# Redesigning an antibody against a Mycoplasma surface protein

The target is a BspA family leucine-rich repeat surface protein from Mycoplasma capricolum, or possibly one domain of it.

Target sequence: MSNWNTSKVTNMSSMFYDAKLFNKNISKWDISHVTNISKMFWGASSFDQDLSKWNTTSVINFASFSDNQNKNFN

Starting antibody Fv: VH: EVQLQQSGAELVRAGSSVKMSCKASGYTSTFAFINWVKQRPGQGLEWIGYIHPGNGRAKYNEKFKGKTTLTVDKSSSTAYMQLRSLTSEDSAVYFCARLDLGYLLIYFEYWGQGTTLTVSS VL: DIQMTQTTSSLSASLGDRVTISCRASQDIGRGLNWYQQKPDGTVKLLIYYASNLHSGVPSRFSGSGSGTDYSLTISNLEQEDIATYFCQQMYNNLFTFGGGTKLEIK

Here is the predicted structure of the unmutated complex.
Amino acid sequence: MSNWNTSKVTNMSSMFYDAKLFNKNISKWDISHVTNISKMFWGASSFDQDLSKWNTTSVINFASFSDNQNKNFN
Amino acid sequence: EVQLQQSGAELVRAGSSVKMSCKASGYTSTFAFINWVKQRPGQGLEWIGYIHPGNGRAKYNEKFKGKTTLTVDKSSSTAYMQLRSLTSEDSAVYFCARLDLGYLLIYFEYWGQGTTLTVSS
Amino acid sequence: DIQMTQTTSSLSASLGDRVTISCRASQDIGRGLNWYQQKPDGTVKLLIYYASNLHSGVPSRFSGSGSGTDYSLTISNLEQEDIATYFCQQMYNNLFTFGGGTKLEIK
Repeated sequence: MSNWNTSKVTNMSSMFYDAKLFNKNISKWDISHVTNISKMFWGASSFDQDLSKWNTTSVINFASFSDNQNKNFN
Repeated sequence: EVQLQQSGAELVRAGSSVKMSCKASGYTSTFAFINWVKQRPGQGLEWIGYIHPGNGRAKYNEKFKGKTTLTVDKSSSTAYMQLRSLTSEDSAVYFCARLDLGYLLIYFEYWGQGTTLTVSS
Repeated sequence: DIQMTQTTSSLSASLGDRVTISCRASQDIGRGLNWYQQKPDGTVKLLIYYASNLHSGVPSRFSGSGSGTDYSLTISNLEQEDIATYFCQQMYNNLFTFGGGTKLEIK
């Protein structure tokens, strides 16, 4: 999954919605053409990868991107 | 460590425009949004809008669309808010605040110190 | 639009008291709710995220609860430094609506 070619993907809405066990490292994904990440991690309670390097230049919609329950709450 | 430094207090005439700044330092995230928040004297916090510093795309609270313009200068990591057709209703403290989605935490963790705007007749 | 209502605009309490501040959303926001503290000098800091999670460095006398449309912030054992205005904020959508705030004073 982390090595998937995402360079032509434009819509990732709900991709990991309610994916309670998902925690693969997707930080290297190319999201430069993604416009919609709405609900992508809503309910993804185990996901804690660092996405701060994602190129979000094309993102238009991030409504409900996360519900903030996806952390090992320190 | 993220720091947001806002421009100094402004005293301006009704009917004019003002542009204030929010300079970010100490961060490397490309998944961050600069938010703007209004607080009139003795009142609550009101979200104005956000801007993506990498592409300059902004989203506005509908109440502020005709009043505000958000811009960025990517080379200086500075966001700007312009207010036009100023009235006494625009007298407020304006905060910038950073939302960083890189760790999927949706809250305003870092706040600027605020810019006080006073609109005189 | 999602409306956030804090019906109590100001509240007085004594040191050591337990106080509860309420926030109501106009629709179910799925615990997508944050609480902020604004000190008298104007500085704003995050207290609670996801309705009940304490942000790093926040004293354990603060707690949050609620789901659906009804949420609360509770301060146990009130201290002088807790003089502030408290705001809820929905983060369910891209519009980040704040409640009107509740000013807490020590009598």

The site consists of target loops that mix hydrophobic residues, including Trp42, Leu51, Phe62 and Phe65, with polar ones such as Ser52, Ser64, Asp67 and Asn68. Antibody residues are always labeled heavy or light, and numbering runs sequentially along each chain.

All structures and binding effects described here come from computational prediction, not laboratory measurement. Each round modifies the baseline, meaning the best design so far.

## Round 1: heavy L101N, light N53D

Heavy Leu101 rests against target Phe62 and Phe65, while light Asn53 grazes target Asn68. In silico, the variant's affinity declines relative to the baseline, so both substitutions are dropped.

No reliable pose emerges. A polar amide may suit the phenylalanines poorly, though the light substitution could also contribute.

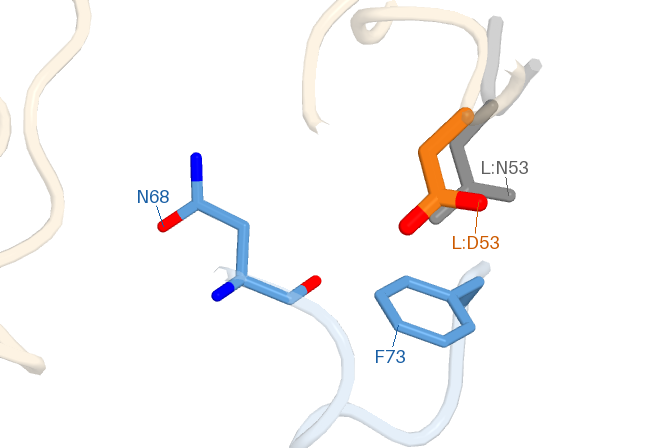
Light N53D overlaid on the baseline pose, with the old side chain gray, the new one orange, and target Asn68 and Phe73 blue. Each close-up shows one of several predicted models, with close polar atoms joined by dashes; some don't hold up in repeat predictions, and the text doesn't count them.

## Round 2: light M91Y, light N94I

Light Met91 contacts target Asp67 and Asn68; light Asn94 touches target Phe62 and hydrogen-bonds to the Ala63 backbone. Against the baseline, the variant ties on predicted affinity and is not kept.

Light Tyr91 reaches target Trp42 and hydrogen-bonds to Asp67 and Asn68, while light Ile94 loses the Ala63 bond. Gains and losses may cancel.

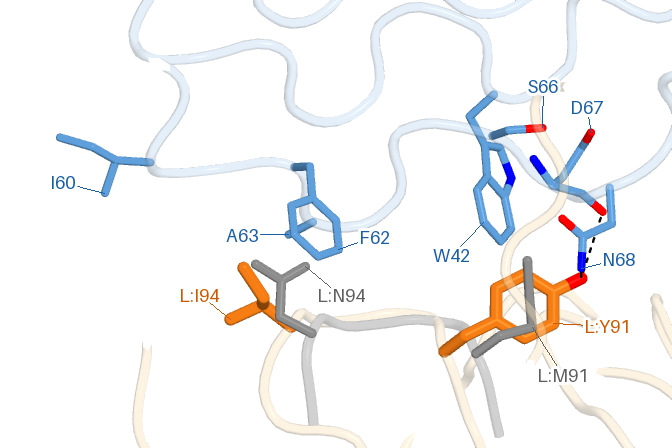
Light M91Y and N94I with target Trp42, Phe62, Ala63, Asp67 and Asn68.

## Round 3: heavy Y50R, light Y92N

Heavy Tyr50 meets target Phe62; light Tyr92 touches target Trp42 and bonds through its backbone to Ser64. When the pair is modeled, the complex is about as stable as before, and the baseline stands.

Heavy Arg50 still meets target Phe62, and light Asn92 leaves Trp42 but still bonds to Ser64. These retained contacts may explain the tie.

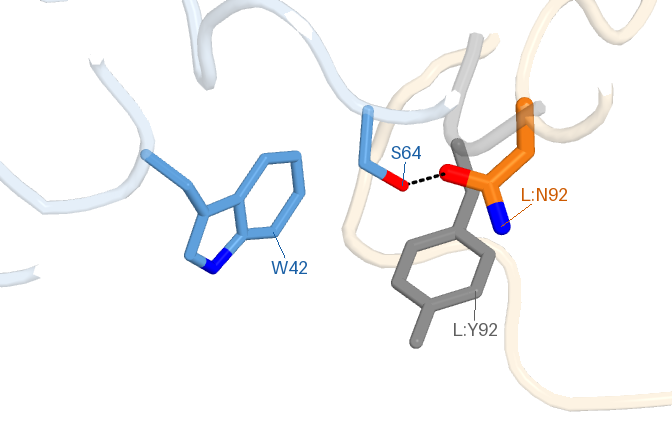
Light Y92N with target Trp42 and Ser64.

## Round 4: light N53Y

Here light Asn53, which only brushes target Asn68, becomes tyrosine. Predicted binding is essentially unaffected, so the baseline stays.

The ring makes the same glancing contact, suggesting that bulk alone offers little here.

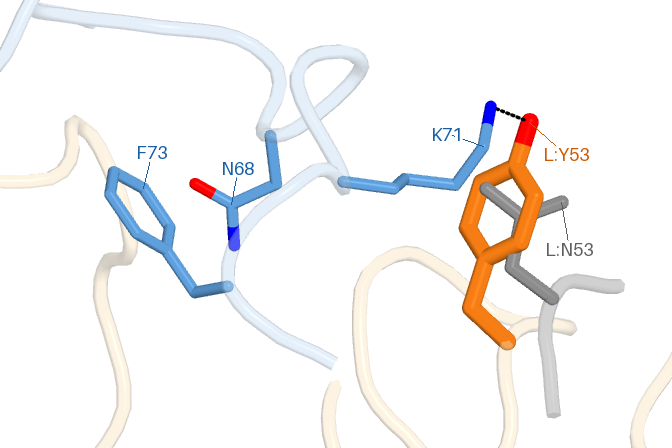
Light N53Y with target Asn68, Lys71 and Phe73.

## Round 5: light Y50H, light Y92N

Light Tyr50 lies along target Asp67, Asn68 and Gln69, hydrogen-bonding to the last; light Tyr92 contacts target Trp42 and Ser64. Assuming the antibody acquires both substitutions, the complex is expected to be more stable. This becomes the baseline.

Light His50 bonds to the target Asp67 backbone, and light Asn92 keeps a backbone bond to Ser64. Elsewhere, heavy Ser29 gains a bond to target Ser52, and heavy Glu109 reaches target Phe73. The smaller histidine may fit this polar stretch better, but neither substitution is tested alone.

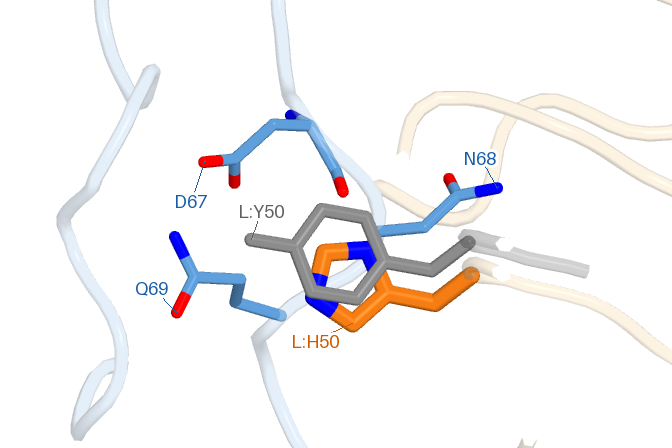
Light Y50H with target Asp67, Asn68 and Gln69.

## Round 6: heavy S29A, heavy G54A

Heavy Ser29 hydrogen-bonds to the target Ser52 backbone, and heavy Gly54 skims target Thr57. Computed affinity falls below the baseline's, and the pair is discarded.

Heavy Ala29 has no lasting contact, while heavy Ala54 still skims Thr57. The pose shifts, and heavy Thr30 loses its bonds to target Ser52 and Trp54. Removing the hydroxyl may loosen this network.

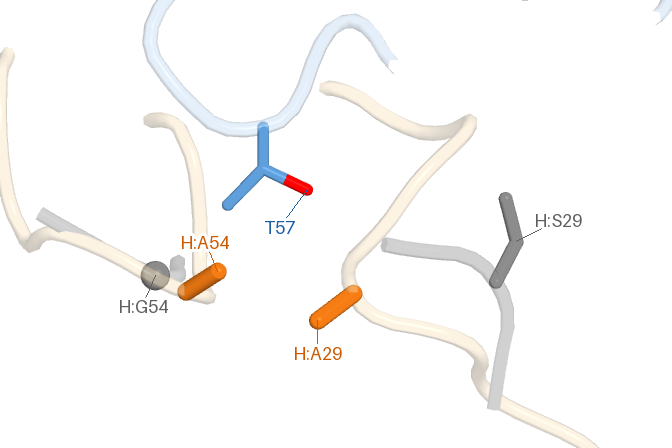
Heavy S29A and G54A with target Thr57, the baseline overlaid on the new pose.

## Round 7: heavy Y103S, light N34S

Heavy Tyr103 lies against target Asp50, Ser52 and Phe73; light Asn34 has no consistent target contact. Against the baseline, the variant loses heavily on predicted affinity and is dropped.

Its placement is uncertain. Serine probably cannot span the surface the ring covers, although the light substitution might act indirectly.

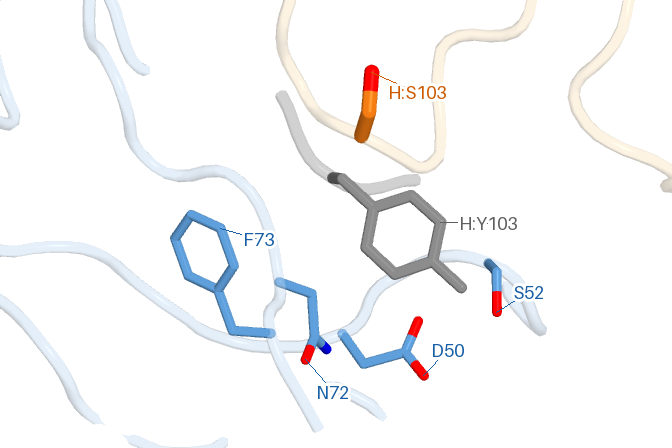
Heavy Y103S with target Asp50, Ser52, Asn72 and Phe73.

## Round 8: heavy F33K, heavy I106A

Heavy Phe33 contacts target Phe62, and heavy Ile106 contacts target Ser66. When these substitutions are modeled, the complex is destabilized, so neither is kept.

The antibody adopts a different pose, with heavy Lys33 just reaching target Val59 and heavy Ala106 grazing Phe62. Lost hydrophobic packing at either position could be responsible.

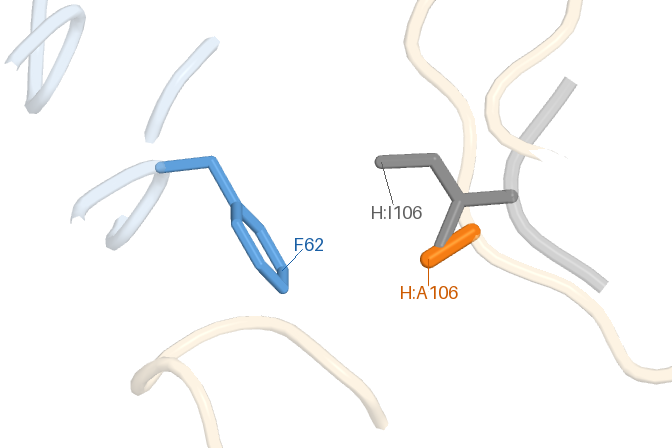
Heavy I106A with target Phe62, the baseline overlaid on the new pose.

## Round 9: heavy F31Y, heavy F33V

Heavy Phe31 nestles among target Ile37, Leu51, Trp54, Thr56 and Phe65, while heavy Phe33 meets Phe62. Predicted binding is greatly diminished by the pair, and the baseline holds.

The model settles on no dependable pose. Burying a hydroxyl in a largely nonpolar pocket may be costly, as may shrinking the partner of target Phe62.

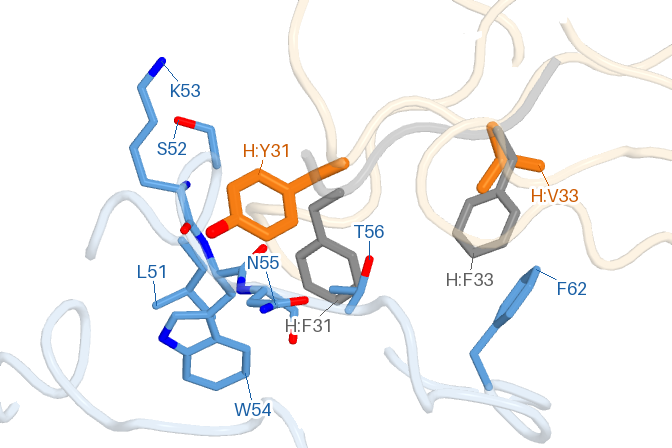
Heavy F31Y and F33V overlaid on the baseline pose, with target Leu51, Trp54, Thr56 and Phe62.

## Round 10: heavy L101Y, heavy Y103I

Heavy Leu101 touches target Phe62 and Phe65; heavy Tyr103 covers target Asp50, Ser52 and Phe73. With both substitutions, the complex is expected to be far less stable, so they are set aside.

The new contacts cannot be assigned reliably. Shape may matter here: tyrosine could crowd the leucine's space, and isoleucine lacks a flat ring.

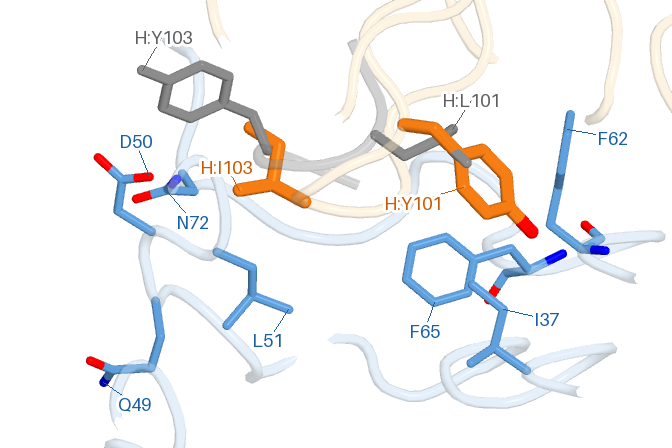
Heavy L101Y and Y103I overlaid on the baseline pose, with target Asp50, Leu51, Phe62 and Phe65.

## Round 11: light G32E

Light Gly32 makes no persistent contact with the target. In silico, the variant's affinity improves greatly, making it the new baseline.

Light Glu32 lies against target Trp42 and hydrogen-bonds to Ser64, although light His50 loses its bond to target Asp67. Glutamate probably fills unused space, offering its methylene groups to the indole ring and its carboxylate to the serine.

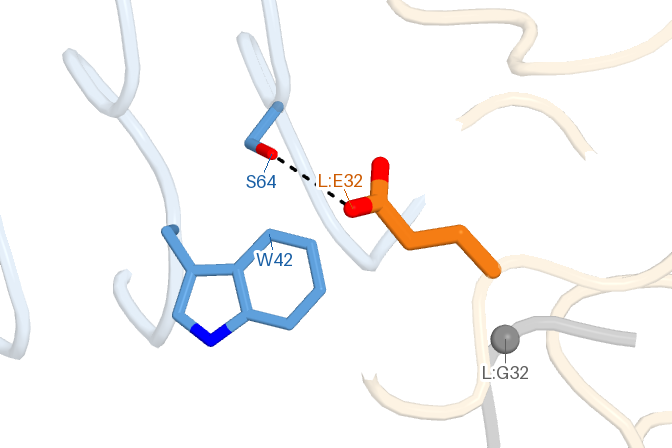
Light G32E with target Trp42 and Ser64.

## Round 12: heavy Y50I, light N94V

Heavy Tyr50 and light Asn94 both touch target Phe62, and the asparagine bonds to the Ala63 backbone. Against the baseline, the variant loses by a wide margin on predicted affinity and is discarded.

No trustworthy pose results. Valine cannot make that side-chain bond, and isoleucine may lack the reach of tyrosine or arginine, but their effects cannot be separated.

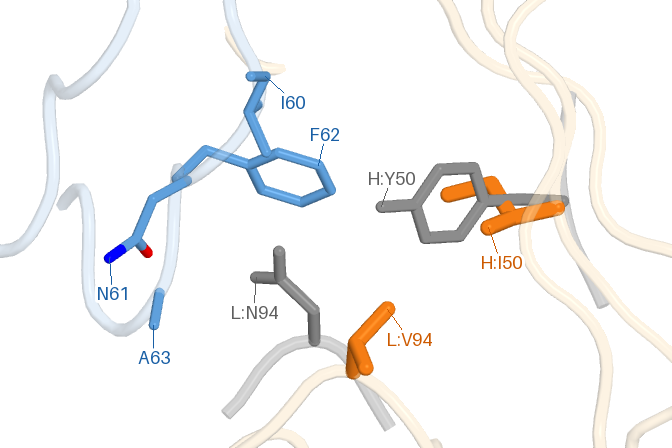
Heavy Y50I and light N94V overlaid on the baseline pose, with target Ile60, Asn61, Phe62 and Ala63.

## Round 13: heavy G102S, heavy Y107V

Heavy Gly102 pairs its backbone with those of target Leu51 and Ser52; heavy Tyr107 hydrogen-bonds to target Gln69. When the variant is modeled, the complex is strongly destabilized, and the baseline remains.

Heavy Ser102 still touches both residues but trades the pairing for a bond to target Asn70, and heavy Val107 loses contact. The backbone pairing may need glycine's small size, and valine seems too short to reach Gln69.

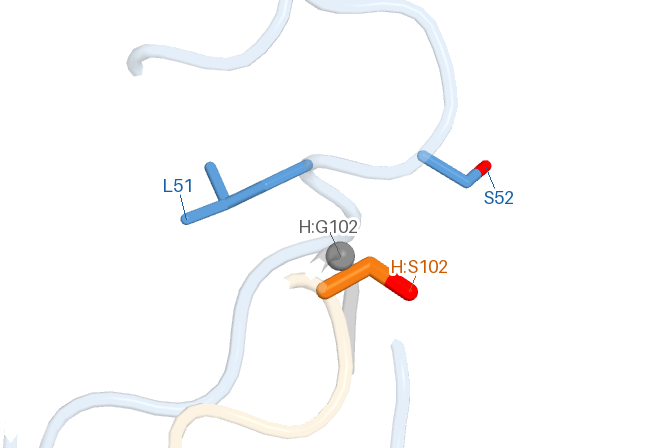
Heavy G102S with target Leu51 and Ser52.

## Round 14: heavy L105V, heavy Y110W

Heavy Leu105 sits against target Gln69 and Phe73, and heavy Tyr110 brushes Phe73. Predicted binding is sharply diminished by the pair, which is dropped.

Both new residues keep the same partners, so local contacts do not explain the result. Farther away, heavy Phe31 loses target Trp54 and heavy Gly102 loses its Ser52 bond, hinting at an indirect effect.

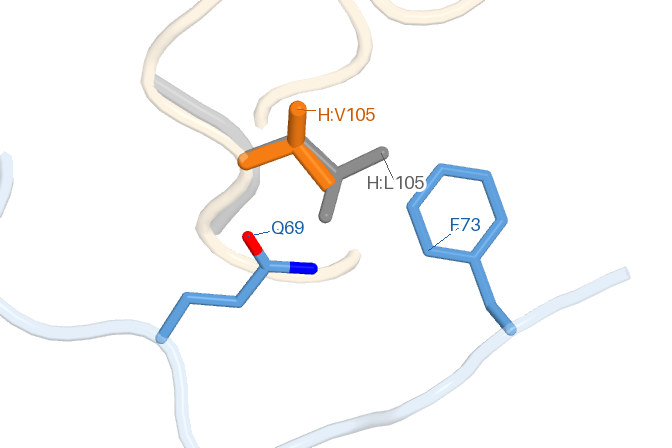
Heavy L105V with target Gln69 and Phe73.

## Round 15: heavy F33Q

Heavy Phe33 rests against target Phe62. Assuming it becomes glutamine, the complex is predicted to be much less stable, so phenylalanine stays.

Heavy Gln33 scarcely reaches target Phe62, the pose shifts, and heavy Thr30 loses its backbone pairing with target Ser52. This lone substitution suggests that the aromatic contact helps seat the antibody, consistent with rounds 8 and 9.

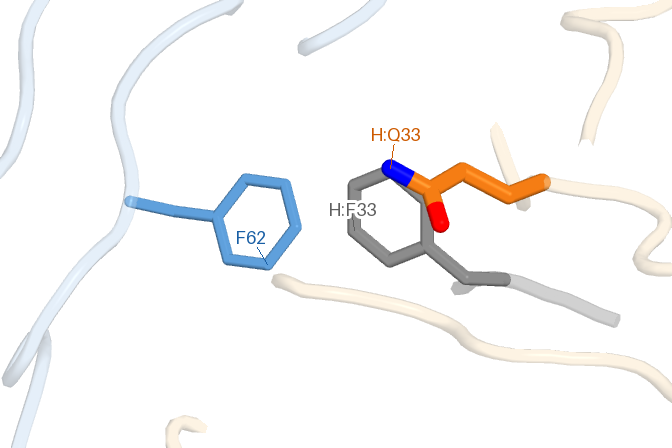
Heavy F33Q with target Phe62.

## Round 16: heavy N55A, light N53K

Heavy Asn55 touches target Thr57 and bonds to its backbone; light Asn53 now has no regular contact. In silico, affinity improves over the baseline, and both substitutions are kept.

Heavy Ala55 retains the contact without the bond, while heavy Arg57 gains a bond to target Val59. Light Lys53 hydrogen-bonds to target Asn68 and the Asp67 backbone. Its reach and positive charge may offer what aspartate and tyrosine do not, though the credit belongs to the pair.

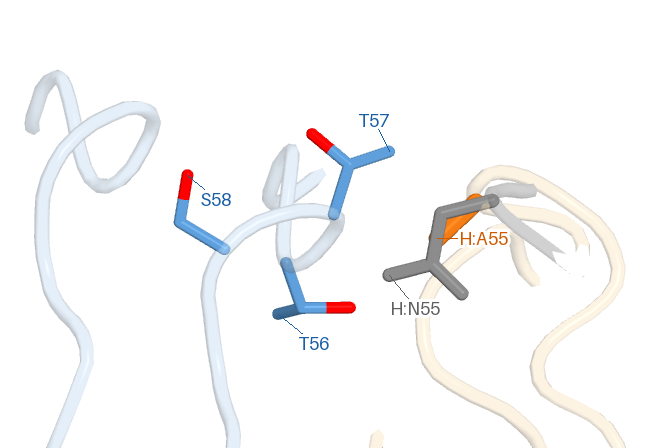
Heavy N55A with target Thr56, Thr57 and Ser58.

## What the predictions favor

The best design carries heavy N55A with light G32E, Y50H, N53K and Y92N, and is predicted to bind far better than the starting antibody.

Final sequence: VH: EVQLQQSGAELVRAGSSVKMSCKASGYTSTFAFINWVKQRPGQGLEWIGYIHPGAGRAKYNEKFKGKTTLTVDKSSSTAYMQLRSLTSEDSAVYFCARLDLGYLLIYFEYWGQGTTLTVSS VL: DIQMTQTTSSLSASLGDRVTISCRASQDIGRELNWYQQKPDGTVKLLIYHASKLHSGVPSRFSGSGSGTDYSLTISNLEQEDIATYFCQQMNNNLFTFGGGTKLEIK

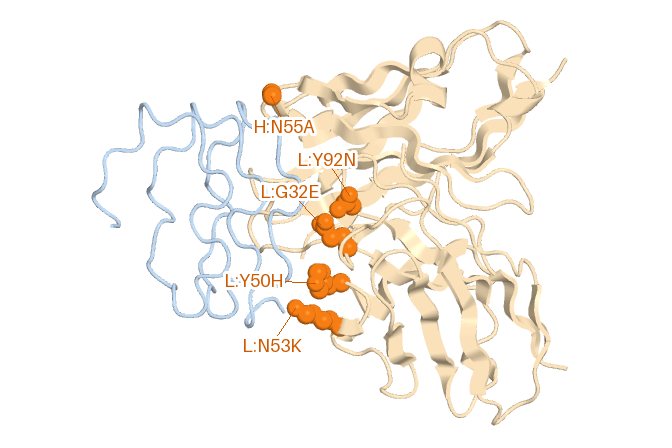
The final complex, with the target pale blue, the antibody pale orange and the substituted side chains as orange spheres.

The predictions favor a hydrophobic core supplied by the heavy chain: heavy Phe31 near target Trp54, an aromatic ring at heavy 33 and leucine at heavy 101 against target Phe62, and heavy Leu104, never varied, against target Phe41 and Phe47. Heavy Ser29, Thr30 and Gly102 hydrogen-bond to the target backbone around Ser52, with heavy Tyr103 alongside.

Room for predicted gains lies mainly on the light chain. Glutamate at light 32, facing target Trp42 and Ser64, has the clearest support. Histidine at light 50 and lysine at light 53, both near target Asp67, are supported only as parts of pairs.

The predictions argue against replacing the ring at heavy 33 and, on the evidence of paired substitutions, against reshaping heavy 101 to 107 or removing the hydroxyl at heavy 29. They favor preserving that core while adding polar side chains long enough to reach unused partners around it.